Scientist: A methionine lies in the middle of this site, on a helix of the DUF86 domain-containing protein from Glycomyces, and the starting nanobody touches it with all three CDR loops.

The target: MSETQGTQAIIAKRLQLMGKLLDRLESIAPDDLEHRDPDDIVRLAVERIVTQVVDIAVSINQHLAAEHLGRAAQNYRESFELVVETGAISSDMAANLGPSTGMRNVLIHEYLETDTGMLAAAVPMAITGYRDYIRSVARFVS

The starting nanobody: EVQLVESGGGLVQAGGSLRLSCVASGITFSLVFMAWYRQPPGNERDWVATIWGDSIKYADSVKGRFTVSRDNAKNTLYLQMNSLEPEDTATYYCWDVDRQIWGQGTLVTVSS

A model of the two together, with the target as the first chain:
């Protein structure tokens, strides 16, 4: 099995998982997310899905950077900068999606509920933006 | 280092208006994902509004009265506050979600 074939399969599986997570996020995200308590099950699920989508995207960015540039990003935000250099996504897409790594860090490190409004505003944009990311990367690796 | 500085706060009578500014300085100015928060005296910080790209969402308590806008050429985020009520009295903060930094805040006092 060639290295190119193995890379394509790894990325395709990750893109498929992202797509499923985004579909689930869209189906479960409530209209009243900003009013939900920190221990609300649906809110916790939304937070977890958003975190996973960002983590998978960064994993793909790192894989593409390593394969096409021989480089590794030192952090999540840089991974979006490097993946632009591969040609897999546009600079505009990276500028729009890169800040989601800041949101992911808040969700992981901030145990308290101070960011529910941020999360509620972010969900629809994350869904649209990461669906575009999936399409761009799928085209690049196909 | 990136810094956020809020300004435009002050004393205003109920029904009045104020426009707050949040100016970003530093190496990179990306106001793509920003939020406004406020902290009423003696209370916890409350979410006011979030802007990410072209999408804006407001807290129910300010919807229709407050408007967020952005001027990337000036590296400035704005909060236009109309029809102010005494309950809007708070220190207002901007938050850069990407960089996880807060401004120092600007005090808004709404008298009855």
């Amino acid at each position: 099995m060639s290295e190119t074939q193995g890379t394509q399969a790894i990325i395709a599986k990750r893109l498929q998982l992202m797509g499923k997570l985004l579909d689930r996020l869209e189906s479960i995200a409530p209209d009243d997310l900003e009013h939900r308590d920190p221990d609300d099950i649906v809110r916790l699920a939304v937070e977890r899905i958003v975190t996973q989508v960002v983590d998978i995207a960064v994993s793909i960015n790192q894989h593409l950077a390593a394969e096409h540039l021989g480089r590794a990003a030192q952090n999540y935000r840089e991974s979006f900068e490097l993946v632009v250099e591969t040609g897999a996504i546009s600079s505009d897409m990276a500028a729009n999606l890169g800040p989601s790594t800041g949101m992911r860090n808040v969700l992981i490190h901030e145990y308290l509920e101070t960011d529910t409004g941020m999360l509620a505003a972010a969900v629809p944009m994350a869904i649209t933006g990461y669906r575009d990311y999936i399409r761009s990367v799928a085209r690049f690796v196909s | 280092e990136v810094q956020l500085v809020e300004s435009g706060g002050g004393l205003v009578q109920a029904g009045g208006s104020l426009r707050l500014s949040c100016v970003a300085s530093g190496i990179t100015f990306s106001l793509v994902f920003m939020a406004w928060y406020r902290q009423p005296p003696g209370n916890e910080r409350d979410w006011v509004a979030t802007i990410w790209g072209d999408s804006i969402k407001y807290a129910d308590s300010v919807k229709g009265r407050f408007t967020v806008s952005r001027d990337n050429a000036k590296n400035t985020l704005y909060l236009q506050m109309n029809s102010l009520e005494p309950e809007d009295t708070a220190t207002y903060y901007c938050w850069d979600v990407d960089r996880q930094i807060w401004g120092q805040g600007t005090l808004v006092t709404v008298s009855s």

Colleague: That is the target's M118, numbering sequentially along each chain rather than by an antibody scheme. Every structure and binding effect here is computed, not measured. Each variant changes the nanobody and is compared with the reference, the best design so far.

Scientist: Say what F33W, in CDR1, does to the interaction.

Colleague: It is predicted to loosen it greatly. F33 packs against the target's P99, M103, M118 and A122, a nonpolar patch that suits a phenyl ring. Tryptophan yields no reliable pose, perhaps because it lacks room in these surroundings.

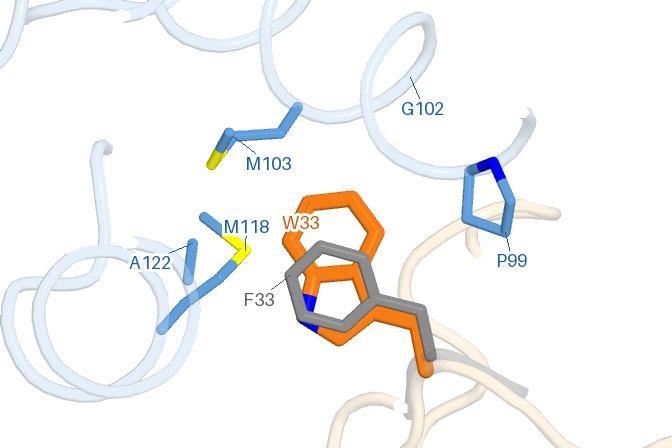
F33W near the target's P99, M103 and M118, with the old side chain gray, the new one orange and target residues blue. These views use one predicted model apiece and draw its polar contacts as dashes; a bond that most other predictions lack is treated as absent in the text.

Scientist: Is F33W with D98E worth synthesizing for tighter binding?

Colleague: No, it is predicted to bind far worse. D98, in CDR3, forms a salt bridge with the target's R77 and rests on P99. Glutamate keeps the charge, but the pose is again uncertain. F33W alone does that, so we learn little about D98E.

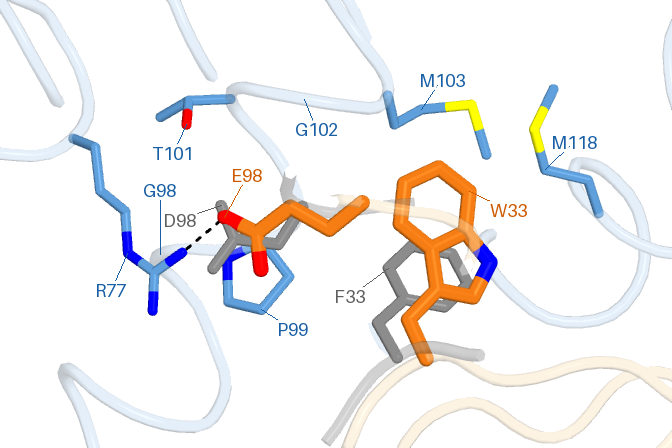
F33W and D98E with the target's R77, P99, M103 and M118.

Scientist: Tell me whether T50A, in CDR2, affects binding.

Colleague: It seems to: predicted binding weakens. T50 lies against the target's M118 and A121. Alanine may leave a gap there, though no dependable pose confirms it.

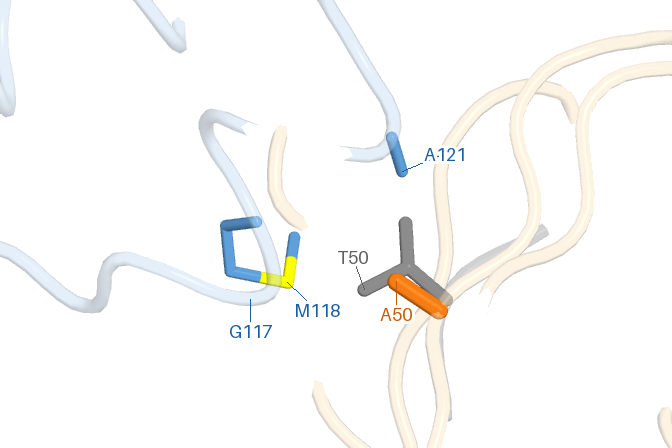
T50A beside the target's G117, M118 and A121.

Scientist: What does W52F do, also in CDR2?

Colleague: Nothing notable; the modelled interaction holds. W52 hydrogen-bonds to the target's N96 backbone and covers S100, M103, A122, M125 and A126. Phenylalanine loses the bond and covers just A121, A122 and M125. New packing by the binder's T50 and S55 may compensate, as may relief of a like-charge approach between its D60 and the target's E34. The reference stays.

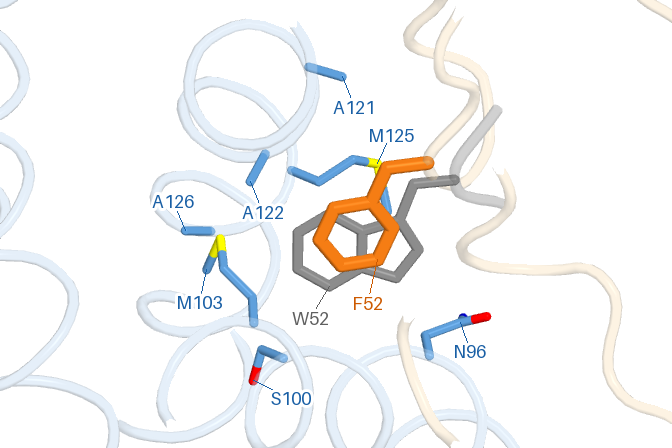
W52F among the target's N96, M103, A122 and M125.

Scientist: Would S55D with D98P be worth making?

Colleague: No, expect far weaker binding. S55, in CDR2, only grazes the target's A121 and M125, nonpolar partners for an aspartate, and proline cannot keep D98's salt bridge to R77. With no trustworthy pose, either change could be responsible.

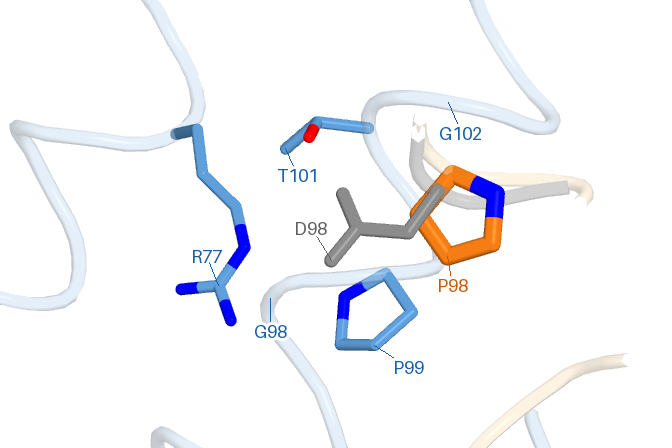
D98P laid onto the reference pose, near the target's R77 and P99.

Scientist: Does F33Y affect binding?

Colleague: Apparently: predicted binding falls sharply, and the model finds no convincing pose. Tyrosine's hydroxyl may lack space or a partner among the target's P99, M103, M118 and A122.

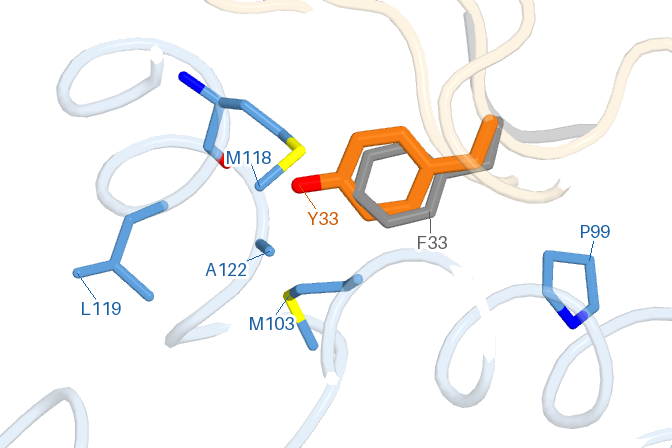
F33Y laid onto the reference pose, near the target's P99, M103, M118 and A122.

Scientist: Say what K57Y, in CDR2, does.

Colleague: It loosens the computed interaction greatly. K57 runs along the target's A120 and A121 and pairs with E34. Tyrosine is neutral and less flexible, which might matter, but its placement is unresolved.

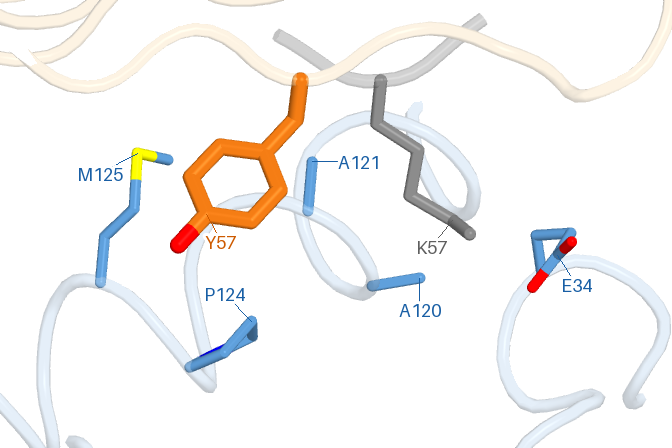
K57Y beside the target's E34, A120 and A121.

Scientist: Is S55L with D98V worth synthesizing?

Colleague: No, it is predicted to bind far worse. Leucine adds bulk by the target's A121 and M125, valine removes the charge facing R77, and no clear pose emerges. Both variants that neutralize D98 fare badly, but both also alter S55.

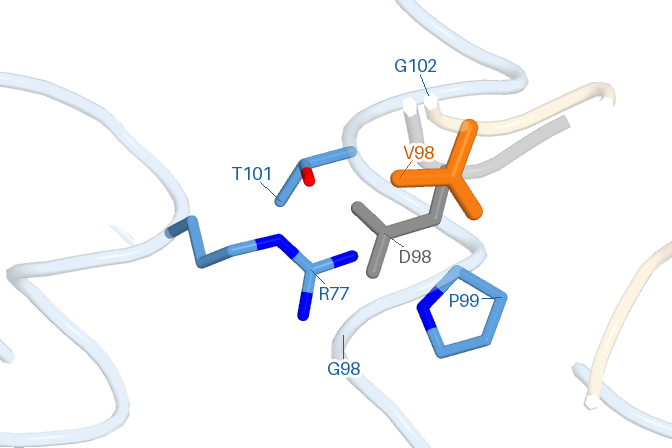
D98V near the target's R77 and P99.

Scientist: Tell me whether F29R with D98E affects binding.

Colleague: It seems to: predicted binding improves. F29, in CDR1, has no lasting target contact. Arginine forms a salt bridge with the target's E81 and lies against R77 despite their like charges, while E98 keeps the R77 bridge and P99 packing. The added bridge is a plausible cause, but neither change is tested alone. Both enter the reference.

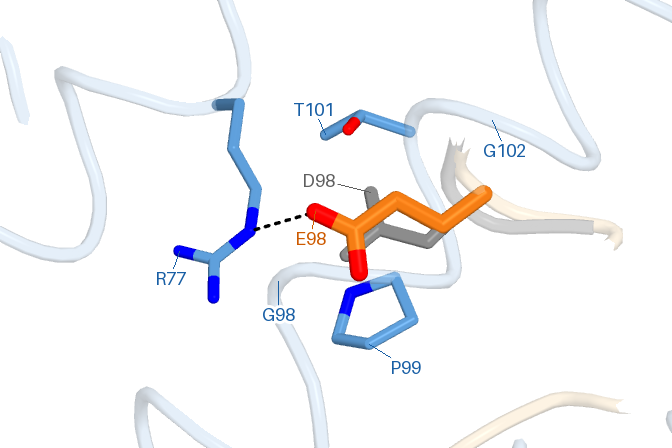
D98E with the target's R77, P99 and G102.

Scientist: What does V97P, in CDR3, do?

Colleague: It tightens the predicted interaction. Valine touches the target's M103 and M118; proline rests on D115 instead, and the pose shifts. The binder's Y37 now hydrogen-bonds to the target's T116 backbone, W47 packs against T116, and T50 bonds to D115. The binder's R29 loses E81, F33 loses M103 and T50 loses A121. Proline's rigidity may favor this closer hold on the target's loop. V97P is carried forward.

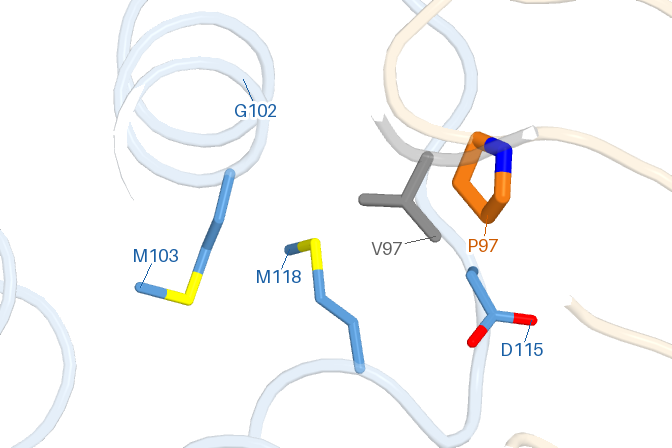
V97P near the target's M103, D115 and M118.

Scientist: Is A35N, in CDR1, worth making?

Colleague: No, it is expected to bind worse. A35 just brushes the target's D115, whereas asparagine presses on M118 and the pose moves. The contacts that V97P gave up at E81, M103 and A121 return, but the binder's Y37 and W47 let go of T116, and W47 also leaves E34. That suggests the hold on the loop matters more.

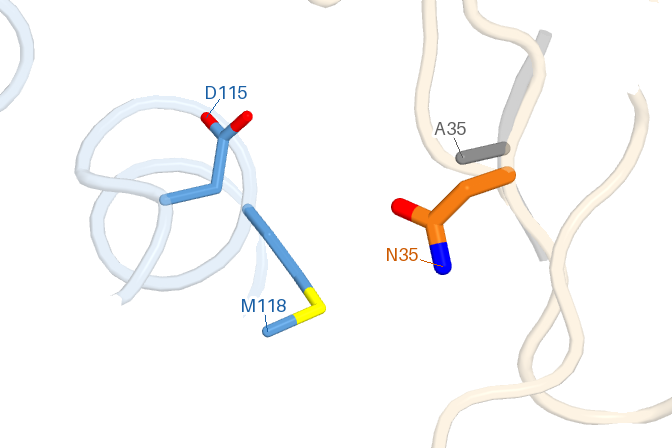
A35N beside the target's D115 and M118.

Scientist: Does G53E, in CDR2, affect binding?

Colleague: It seems to: modelled binding is much weaker, with no settled pose. G53 makes only glancing contact with the target's N96. Glutamate could crowd that spot, or the loop may need glycine's backbone freedom.

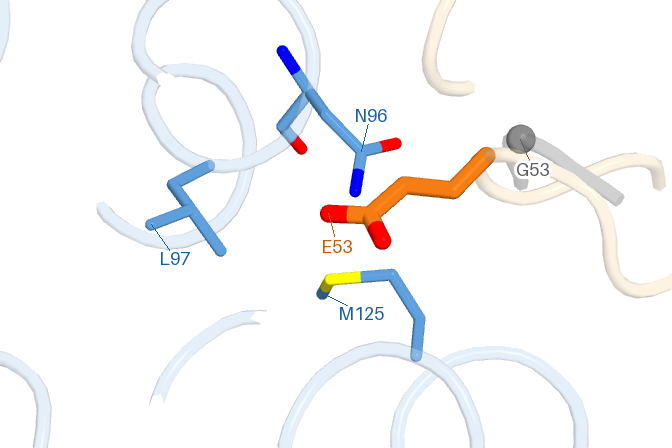
G53E laid onto the reference pose, near the target's N96, L97 and M125.

Scientist: Say what A35I with K57L does.

Colleague: It is predicted to loosen the interaction greatly, leaving the pose in doubt. Isoleucine, like asparagine, may be too large near the target's D115. K57 now packs on A120 and A121 without its E34 bridge, so losing that bridge cannot be the explanation. The changes can't be separated.

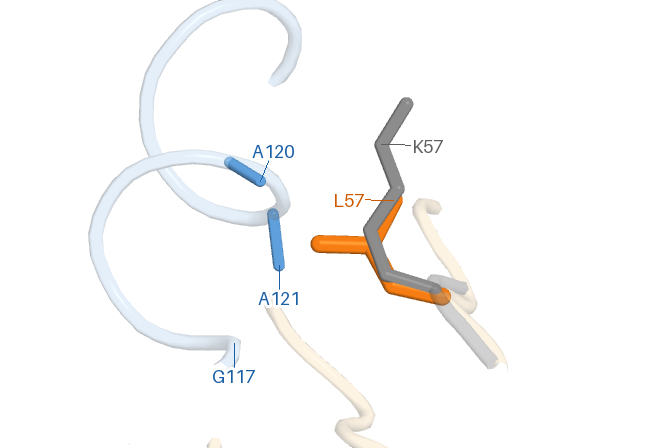
K57L laid onto the reference pose, near the target's G117, A120 and A121.

Scientist: Would W52I be worth synthesizing?

Colleague: No, the prediction is far weaker binding. W52 here bonds to the target's N96 backbone and spreads over P99, S100, M103, A121, A122 and M125. Isoleucine gives no credible pose. Since phenylalanine is tolerated in the starting design, a flat aromatic face probably matters more than the hydrogen bond.

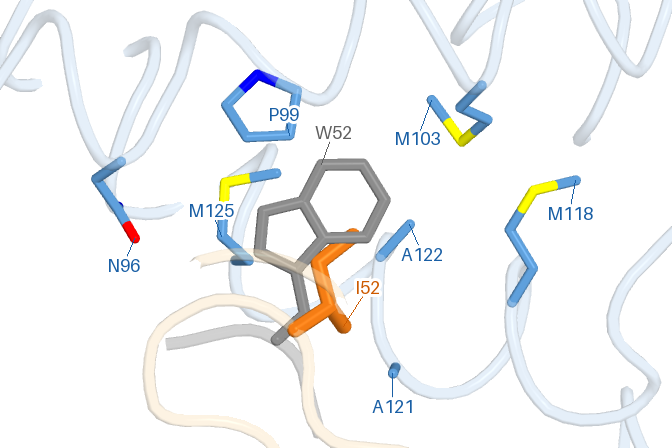
W52I laid onto the reference pose, among the target's N96, M103, A122 and M125.

Scientist: Tell me whether F33W affects binding in the current reference.

Colleague: It seems to: predicted binding improves. F33 now touches the target's P99 and M118. Tryptophan leaves P99, packs against G102, M103, D115 and M118, and hydrogen-bonds to D115. The binder's R29 regains E81, T50 regains A121 and S55 reaches M125, while W52 loses its N96 bond and E98 leaves P99. The same change is very unfavorable in the starting design. V97P may make room by vacating M103 and M118, although the references also differ by F29R and D98E. F33W is kept.

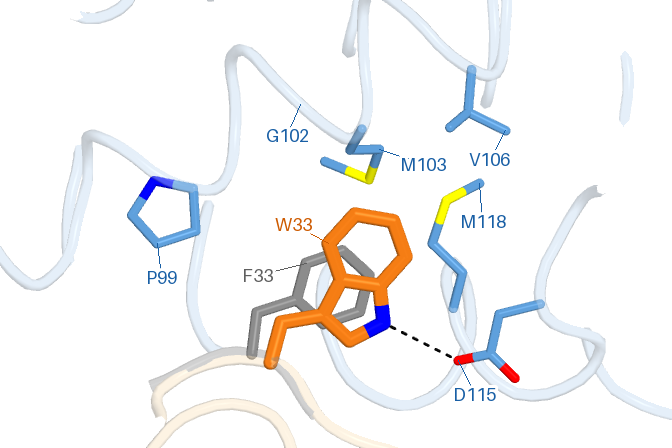
F33W among the target's G102, M103, D115 and M118.

Scientist: Which design comes out best?

Colleague: The one with F29R, F33W, V97P and D98E, predicted to bind far better than the start, with a confidently modelled interface: EVQLVESGGGLVQAGGSLRLSCVASGITRSLVWMAWYRQPPGNERDWVATIWGDSIKYADSVKGRFTVSRDNAKNTLYLQMNSLEPEDTATYYCWDPERQIWGQGTLVTVSS

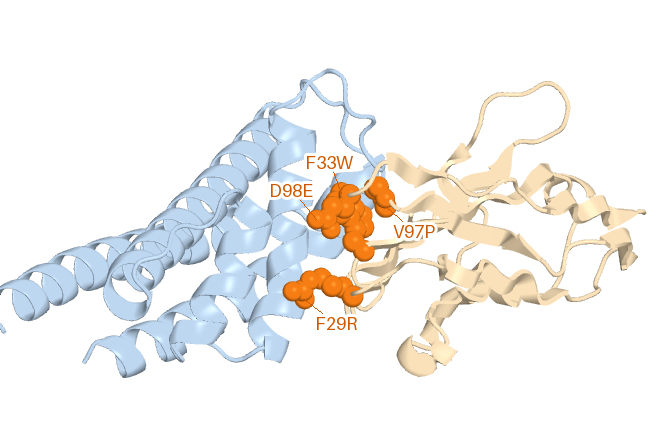
The final complex, target pale blue and binder pale orange, with side chains that differ from the start as orange spheres.

Scientist: So what does this target want from a binder?

Colleague: The predictions favor aromatic rings at binder positions 33 and 52, covering the target's nonpolar surface around M103, M118, A122 and M125. At 33, tryptophan is favored only in the design that also carries R29, P97 and E98.

They also favor a close hold on the target's loop from L112 to T116. The binder's W33, Y37 and T50 hydrogen-bond to D115, P97 and W95 pack against it, and W47 and Q100 touch the loop on either side. At the edge, the best design matches charges, with an acid at 98 for the target's R77 and arginine at 29 for E81.

The predictions argue for keeping the binder's A35 and G53 small and retaining K57. They disfavor trimming T50 to alanine, isoleucine at 52, tyrosine at 33 in the starting design, and replacing S55 while removing the acid at 98.